Q: The target is the plasmid stabilization system protein ParE from Sphingobacteriaceae: MSLPILWTDEAKETFDNTLIQIEHKWGTSSAAKFVSQANRTLNTITLQPYLFKASYTSNVRQAFITKQTSMFYEVHSTYIAVLFFWDNRQEPIL

The starting nanobody, numbered sequentially, is: QVQLVESGGGLVQVGGSLRLSCVVSGSINYILSMGWYRQAPGKRREMVADILGRSFTNYAGSVKGRFTISRDNAKKTSYLQMNNVKPEDTGVYYCRLEDYYDYWGQGTQVTVSS

Predicted starting complex, target first:
Amino acid sequence: MSLPILWTDEAKETFDNTLIQIEHKWGTSSAAKFVSQANRTLNTITLQPYLFKASYTSNVRQAFITKQTSMFYEVHSTYIAVLFFWDNRQEPIL
Amino acid sequence: QVQLVESGGGLVQVGGSLRLSCVVSGSINYILSMGWYRQAPGKRREMVADILGRSFTNYAGSVKGRFTISRDNAKKTSYLQMNNVKPEDTGVYYCRLEDYYDYWGQGTQVTVSS
């Protein structure tokens, strides 16, 4: 049994902005590849919610979509919350 | 508990137009990608079009230039605008979430008549 995935407003916004930036810089084919990579990571999380380790001080987990981009999420009793997407080459936002 | 319901199928004349809709309901609040597939009697189900993220579309060669996929994220709805239809477009059209759960609709029949 897999938990449903629910997205915060920030997750939707940062995902969309990441796609826009990738498409602008590297073209439509690169943006489509990123969507596929995100989809595979989300599928993995539905099957193994705890695969990616949590922060030492919080329940927030970091899943690497690519070397450049991470997805941050939490596992709750009845759902998985996707929190935001982050460019790994920027400063950590904690 | 995600459901996909297609609508808008029916009889259409060669060269005519038809718009299919797929409404997604249940415990899902953001959809990475939506797609449309079709199956004619005795043939394999084939991809027709998909839309990845907000605006990145792909089309089967046989429909490119005639069909347009779009989505309304607020309504969790995908649309397939079918223009200049041909007899070979006849079949059952299925919408699909190409997301982490891989959900399918029940299908809607499109019949192109001369």
């Amino acid at each position: 049994m897999s938990l449903p995935i629910l997205w915060t407003d920030e997750a939707k916004e940062t995902f969309d902005n990441t796609l826009i930036q990738i498409e602008h810089k590297w073209g439509t084919s690169s943006a489509a590849k990123f969507v596929s990579q995100a989809n595979r990571t989300l599928n993995t999380i539905t099957l193994q919610p705890y695969l990616f380790k949590a922060s030492y001080t919080s329940n927030v987990r970091q899943a690497f979509i690519t070397k450049q981009t991470s997805m941050f999420y939490e596992v709750h009793s009845t759902y998985i919350a996707v929190l935001f997407f982050w460019d790994n080459r920027q400063e950590p936002i904690l | 508990q995600v459901q996909l319901v297609e609508s808008g199928g029916g009889l259409v004349q060669v060269g005519g137009s038809l718009r299919l809709s797929c409404v997604v309901s249940g415990s899902i609040n953001y959809i990475l990608s939506m797609g449309w597939y079709r199956q004619a009697p005795g043939k394999r189900r084939e991809m027709v079009a998909d839309i990845l993220g907000r605006s990145f579309t792909n089309y089967a060669g046989s429909v490119k230039g005639r069909f347009t996929i779009s989505r309304d994220n607020a309504k969790k709805t995908s649309y397939l605008q079918m223009n200049n239809v041909k007899p070979e477009d006849t079949g059952v059209y299925y919408c699909r979430l190409e997301d982490y759960y891989d959900y399918w609709g029940q299908g809607t029949q499109v019949t192109v008549s001369s």

A: All structures and binding changes here are computed predictions, not measurements.

Q: What happens with N to D at position 29 and N to E at position 58?

A: The binder's N29, in CDR1, touches target L6, W7 and K12, while its N58, in CDR2, has no steady partner. Predicted affinity decreases. E58 reaches target T28, but D29 loses its packing on W7 and the backbone hydrogen bond to K12. Neither mutation can be blamed alone, and the starting design stays.

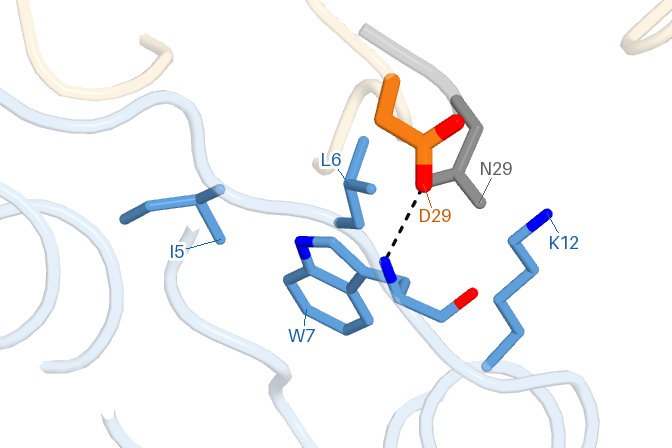
N to D at position 29 near target L6, W7 and K12, with the old side chain gray, the new orange and the target blue. In every panel, a dashed line is a polar contact in that particular model; the text goes by what most predictions agree on, which may be fewer bonds.

Q: What about R to H at position 54 with F to Y at position 56?

A: In CDR2, R54 rests on target D16, and F56 on L19, E23, T28 and A31. The pair is predicted to be very damaging. Y56 hydrogen-bonds to target E23 and H54 moves to W7 and K12, but the binder shifts, and its N29 leaves target L6 and W7. That displacement may outweigh the gains.

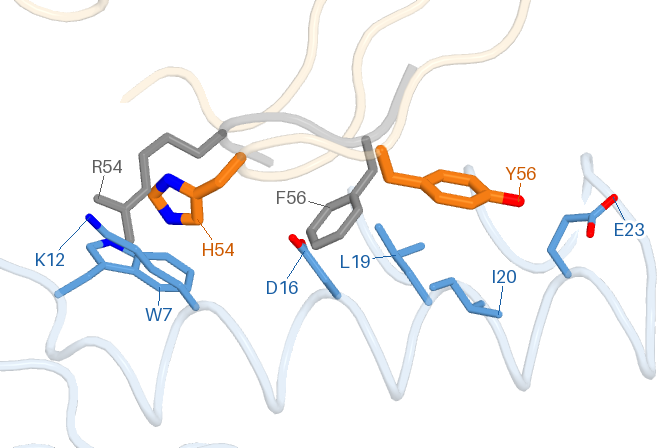
Mutations at positions 54 and 56 near target W7, K12, L19 and E23, with the old binder overlaid on the new pose.

Q: And Y to F at position 100?

A: This CDR3 tyrosine lies against target I5, L42 and N43, and its backbone bonds to N39. Predicted affinity falls. Phenylalanine keeps the packing but loses that bond, so removing the hydroxyl may subtly reseat the loop.

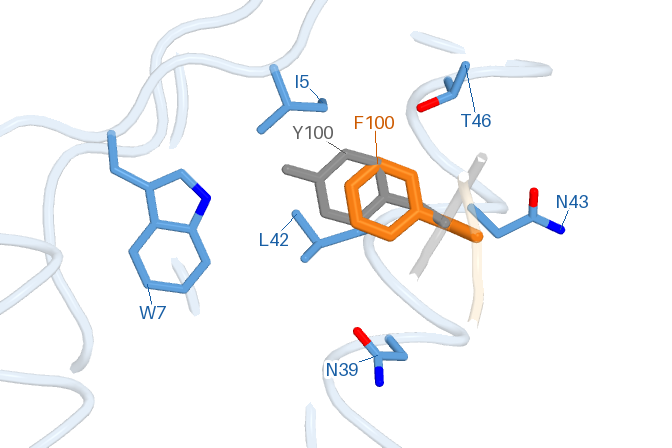
Y to F at position 100 beside target I5, N39, L42 and N43.

Q: Y to I at position 100?

A: This replaces the same ring on target I5, L42 and N43, and predicted affinity drops sharply. Isoleucine touches all three but also lacks the backbone bond. A short, branched side chain probably covers this surface less well than a ring.

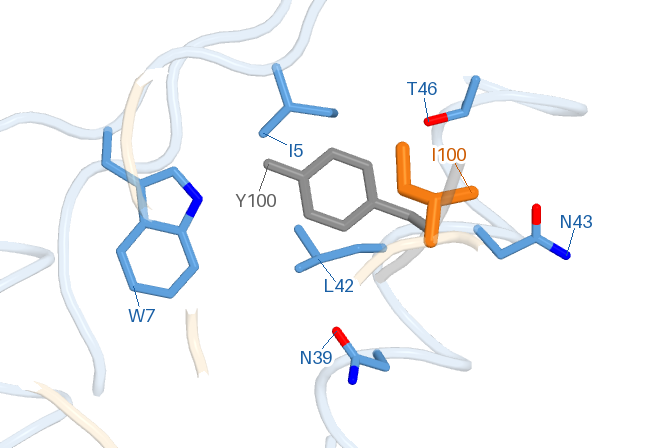
Y to I at position 100 beside target I5, L42 and N43.

Q: How does D to V at position 102 fare?

A: D102, in CDR3, has no steady target contact. The mutation is predicted to be advantageous, and this variant becomes the current lead. Valine only grazes target N39, but the pose shifts: binder L52 gains target A31, R54 gains K12 and F56 gains I20, while some other contacts go. The benefit is probably indirect.

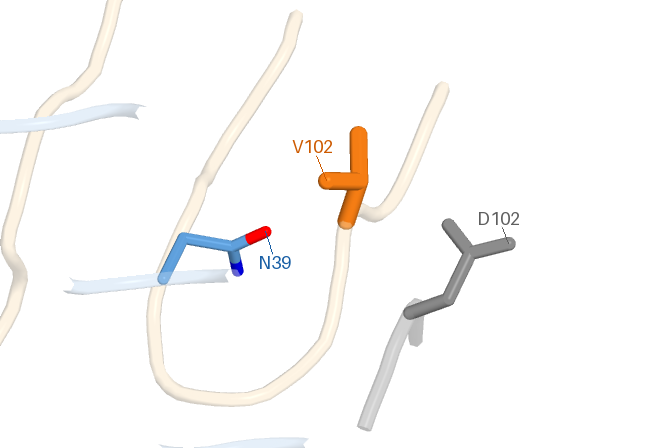
D to V at position 102 near target N39.

Q: What of L to T at position 32 with N to S at position 58?

A: L32, in CDR1, nestles among target W7, F15, A38, N39 and L42, and N58 now touches T28. Predicted affinity decreases steeply. T32 hydrogen-bonds to target N39 but loses A38 and L42, while S58 hardly reaches T28. Underfilling a hydrophobic patch is a plausible cause, though the mutations are not separated.

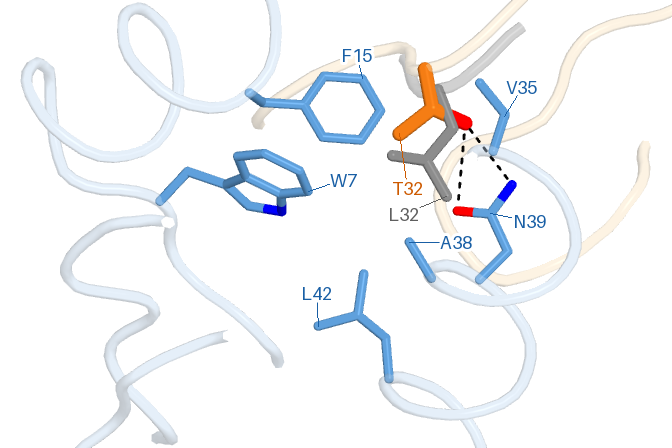
L to T at position 32 among target W7, F15, A38, N39 and L42.

Q: Y to H at position 30?

A: Y30, in CDR1, lies on target W7, K12 and F15 and hydrogen-bonds to D16. Histidine is predicted to be severely damaging. No reliable pose emerges, though a smaller, more polar ring could plausibly weaken both the packing and the bond.

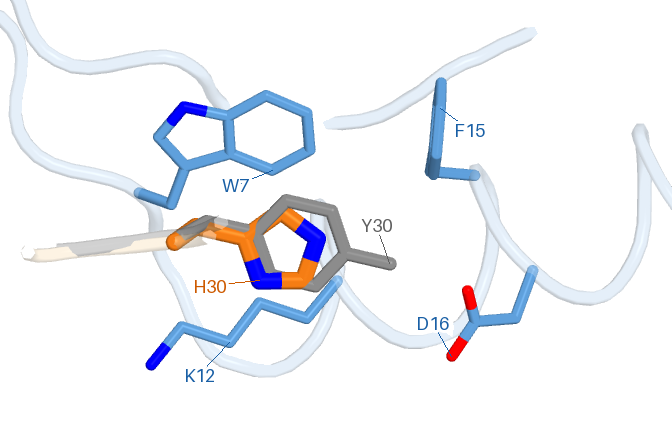
Y to H at position 30 near target W7, K12, F15 and D16.

Q: E to L at position 98?

A: E98, in CDR3, leans on target N39. The change is predicted to be tolerated, with no gain, so it is not kept. Leucine makes the same contact, suggesting the charge matters little.

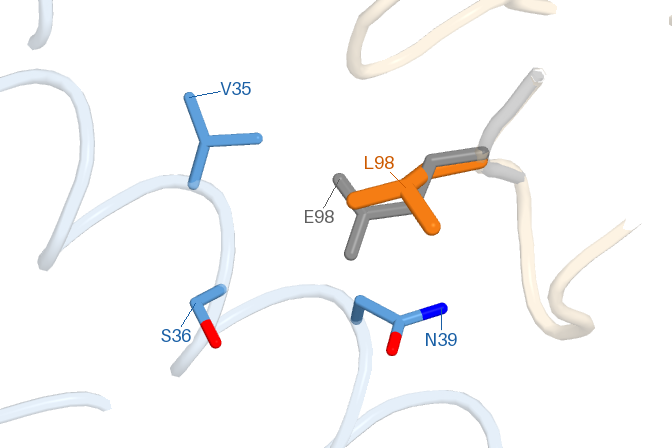
E to L at position 98 beside target N39.

Q: What does Y to F at position 100 do in the current lead?

A: Here Y100 touches target I5, L42 and T46, with a backbone bond to N43. Predicted affinity again decreases. Phenylalanine keeps all of these and adds a backbone bond to N39, so the contacts do not explain the preference for tyrosine.

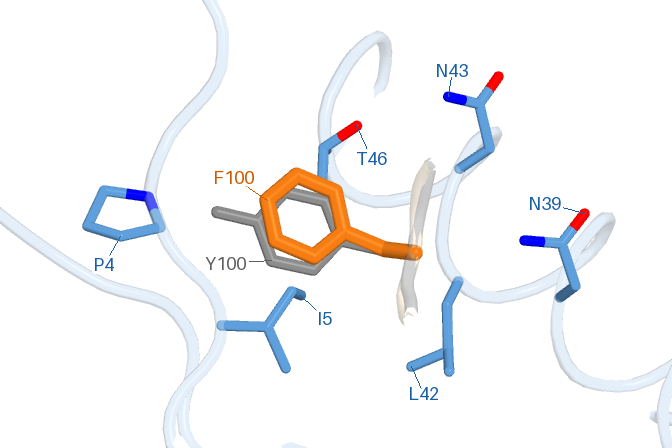
Y to F at position 100 beside target I5, L42, N43 and T46.

Q: And L to W at position 52 with Y to I at position 100?

A: L52, in CDR2, meets target A31, A32 and V35, while Y100 covers I5, L42 and T46. A large loss of affinity is predicted, and the complex cannot be placed with confidence. Tryptophan may be too bulky, but isoleucine alone was already very costly in the starting design.

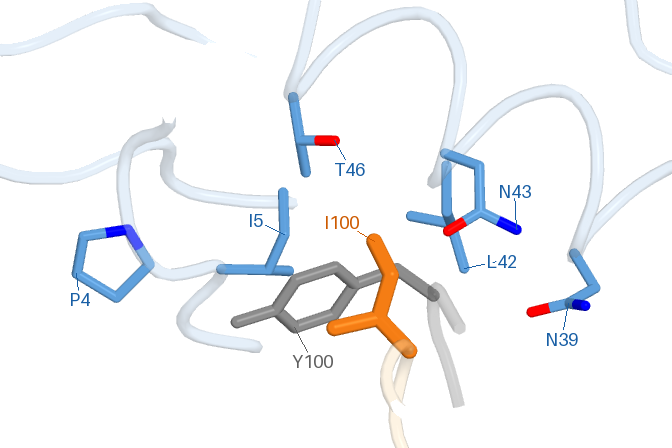
Y to I at position 100 near target I5, L42 and T46.

Q: L to A at position 52 with D to L at position 99?

A: L52 has those same three helix contacts, and the backbone of D99, in CDR3, bonds to target N39. Together these are predicted to be highly damaging. A52 retains only target V35, L99 loses the bond, and binder Y30 and L32 each shed a hydrophobic contact. Either mutation could be loosening the fit.

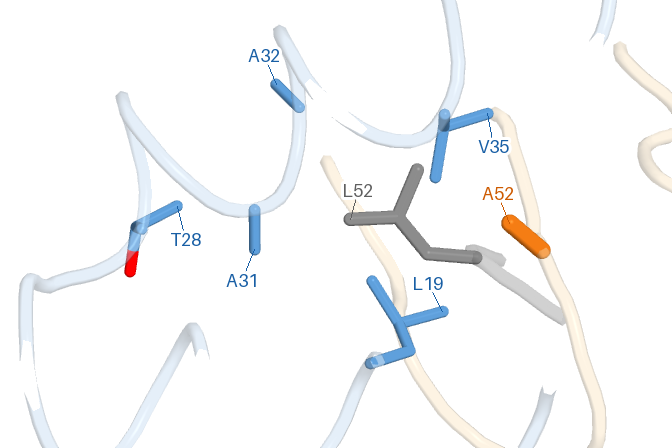
L to A at position 52 facing target A31, A32 and V35.

Q: Y to W at position 30?

A: The tyrosine packs against target W7, K12 and F15 and bonds to D16. Predicted affinity decreases. Tryptophan touches all four but forms no hydrogen bond to D16. Given the histidine result, the site seems to favor tyrosine's combination of ring and well-placed hydroxyl.

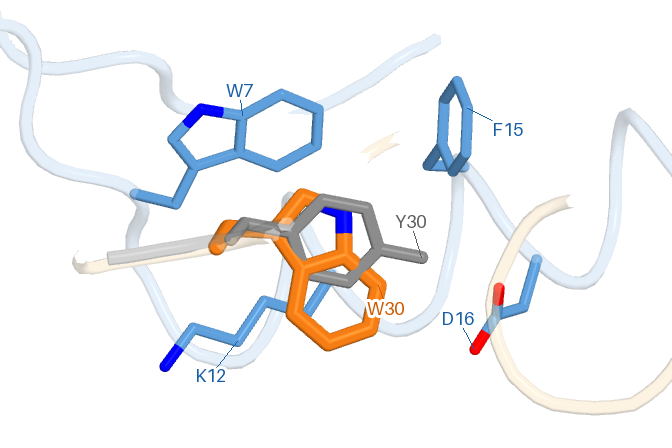
Y to W at position 30 beside target W7, K12, F15 and D16.

Q: E to V at position 98?

A: The glutamate's partner is target N39. Predicted affinity is essentially unchanged, and the current lead stays. Valine touches N39 too, again suggesting a permissive position.

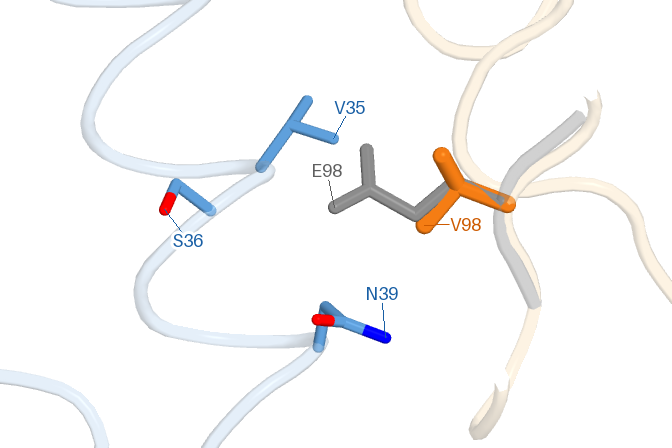
E to V at position 98 beside target N39.

Q: What about F to V at position 56?

A: F56 sits on L19, I20 and E23 of a target helix. Predicted affinity increases, making this variant the current lead. Valine keeps all three contacts, so the reason is uncertain, but a compact hydrophobic group may fit the helix more easily.

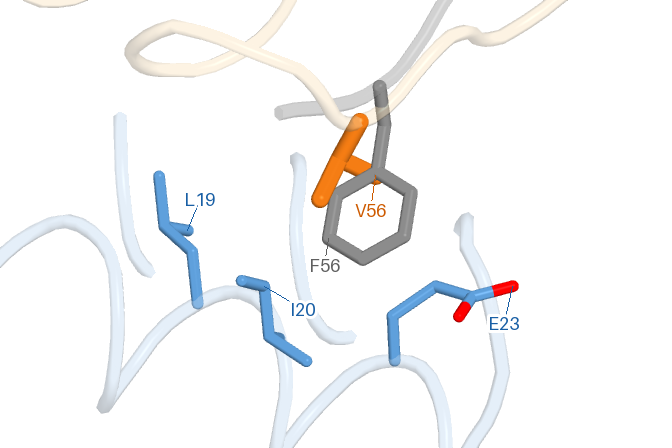
F to V at position 56 against target L19, I20 and E23.

Q: Y to Q at position 101?

A: Y101, in CDR3, only brushes target S2, N39 and N43. Glutamine is predicted to be tolerated but is not adopted. It still skims N39 and N43, so the ring apparently contributes little.

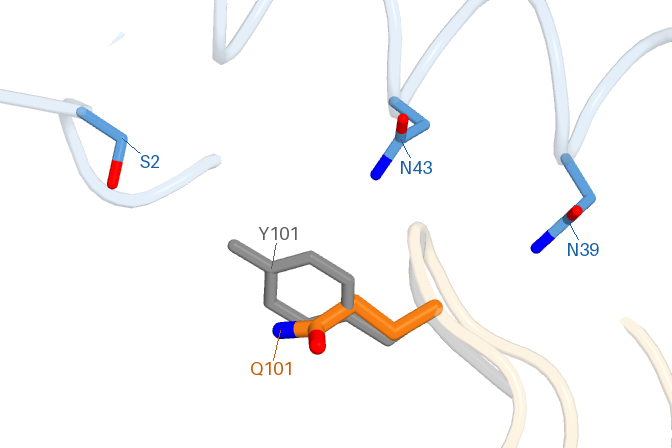
Y to Q at position 101 near target S2, N39 and N43.

Q: N to E at position 58, on its own?

A: N58 rests against target T28. Predicted affinity holds steady, and asparagine stays. Glutamate keeps that contact, and its charge finds no evident partner.

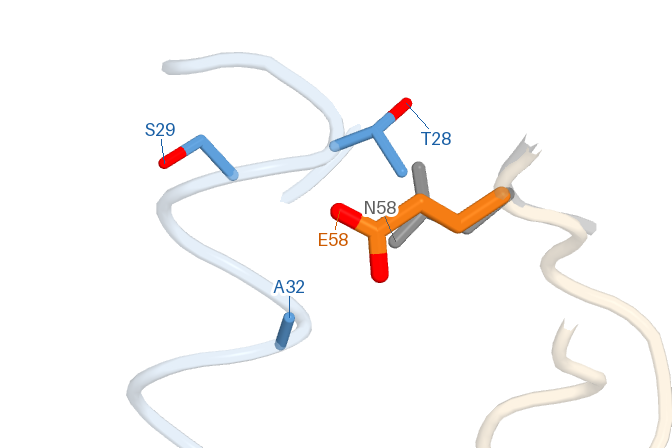
N to E at position 58 beside target T28.

Q: Y to F at position 101?

A: The tyrosine lightly touches target S2, N39 and N43. No real change in affinity is predicted, so the current lead stands. F101 makes a backbone bond to N39, which needs no particular side chain.

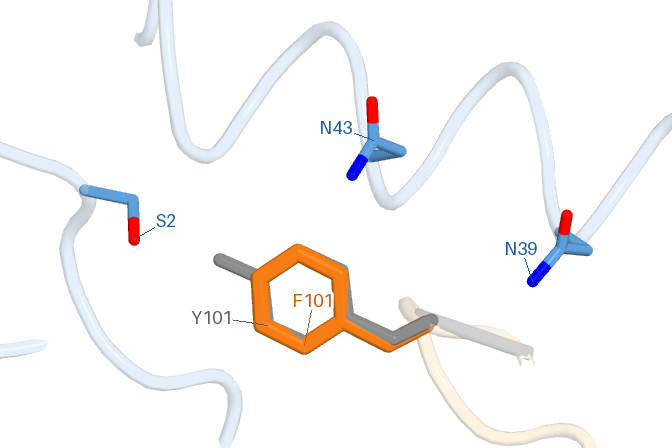
Y to F at position 101 near target S2, N39 and N43.

Q: G to R at position 53?

A: G53, in CDR2, lies just within reach of target F15, D16 and L19. Arginine is predicted to be strongly damaging. It packs against L19 and forms a salt bridge with D16, but binder R54 loses its backbone bond to D16. The loop may need glycine's small size or flexibility.

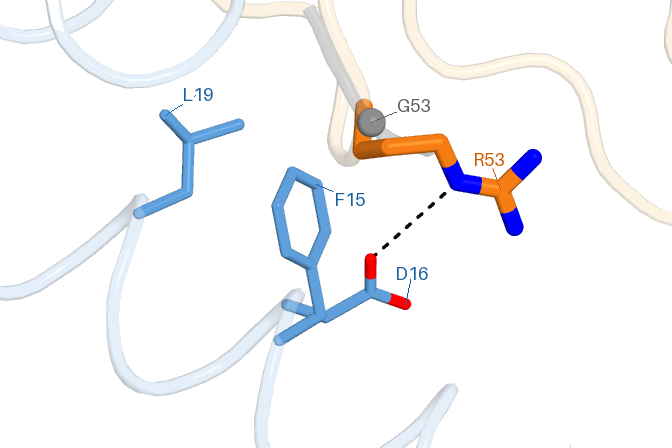
G to R at position 53 near target F15, D16 and L19.

Q: And N to D at position 29 with E to S at position 98?

A: N29 touches target L6 and W7 and bonds to the W7 backbone, while E98 meets N39. The pair is predicted to be advantageous and is kept. D29 retains that bond and forms a salt bridge with target K12, while S98 scarcely touches N39. The charge pairing may help, but neither mutation is isolated, and D29 earlier belonged to a variant predicted to bind less well.

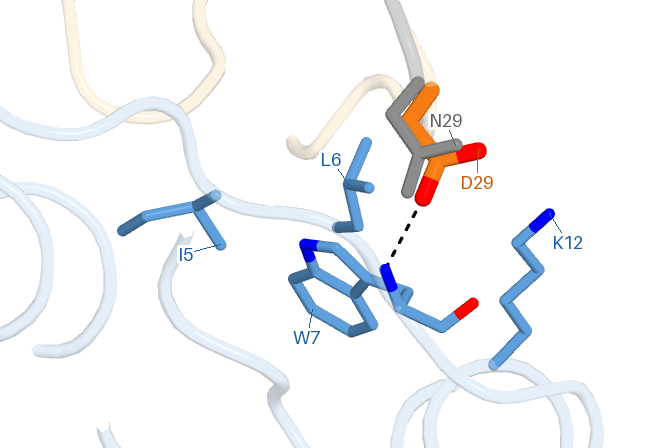
N to D at position 29 beside target L6, W7 and K12.

Q: Which design is best overall?

A: This last variant, with D29, V56, S98 and V102, has a confidently modelled interface and far higher predicted affinity than the start: QVQLVESGGGLVQVGGSLRLSCVVSGSIDYILSMGWYRQAPGKRREMVADILGRSVTNYAGSVKGRFTISRDNAKKTSYLQMNNVKPEDTGVYYCRLSDYYVYWGQGTQVTVSS

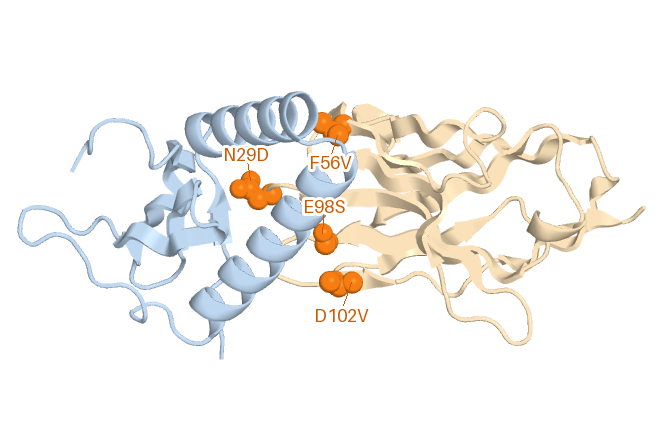
The final complex, with the target pale blue, the binder pale orange and the changed side chains as orange spheres.

Q: What does this target want from a binder?

A: The predictions favor tyrosine at binder position 30, covering target W7 and F15 and bonding to D16, and tyrosine at 100, over target I5, L42 and T46. Compact valine is favored at 56, against target L19 and I20, and valine is preferred to aspartate at 102.

Less certainly, since the evidence comes from paired mutations, they favor leucines at binder positions 32 and 52 on hydrophobic patches, arginine at 54 by target D16, and aspartate at 29 by target K12. Binder positions 58, 98 and 101 accept some variation.

The predictions argue against replacing either key tyrosine, even with another ring, and against crowding the binder's G53. An extra hydrogen bond or salt bridge is no assurance of higher predicted affinity when existing contacts are lost.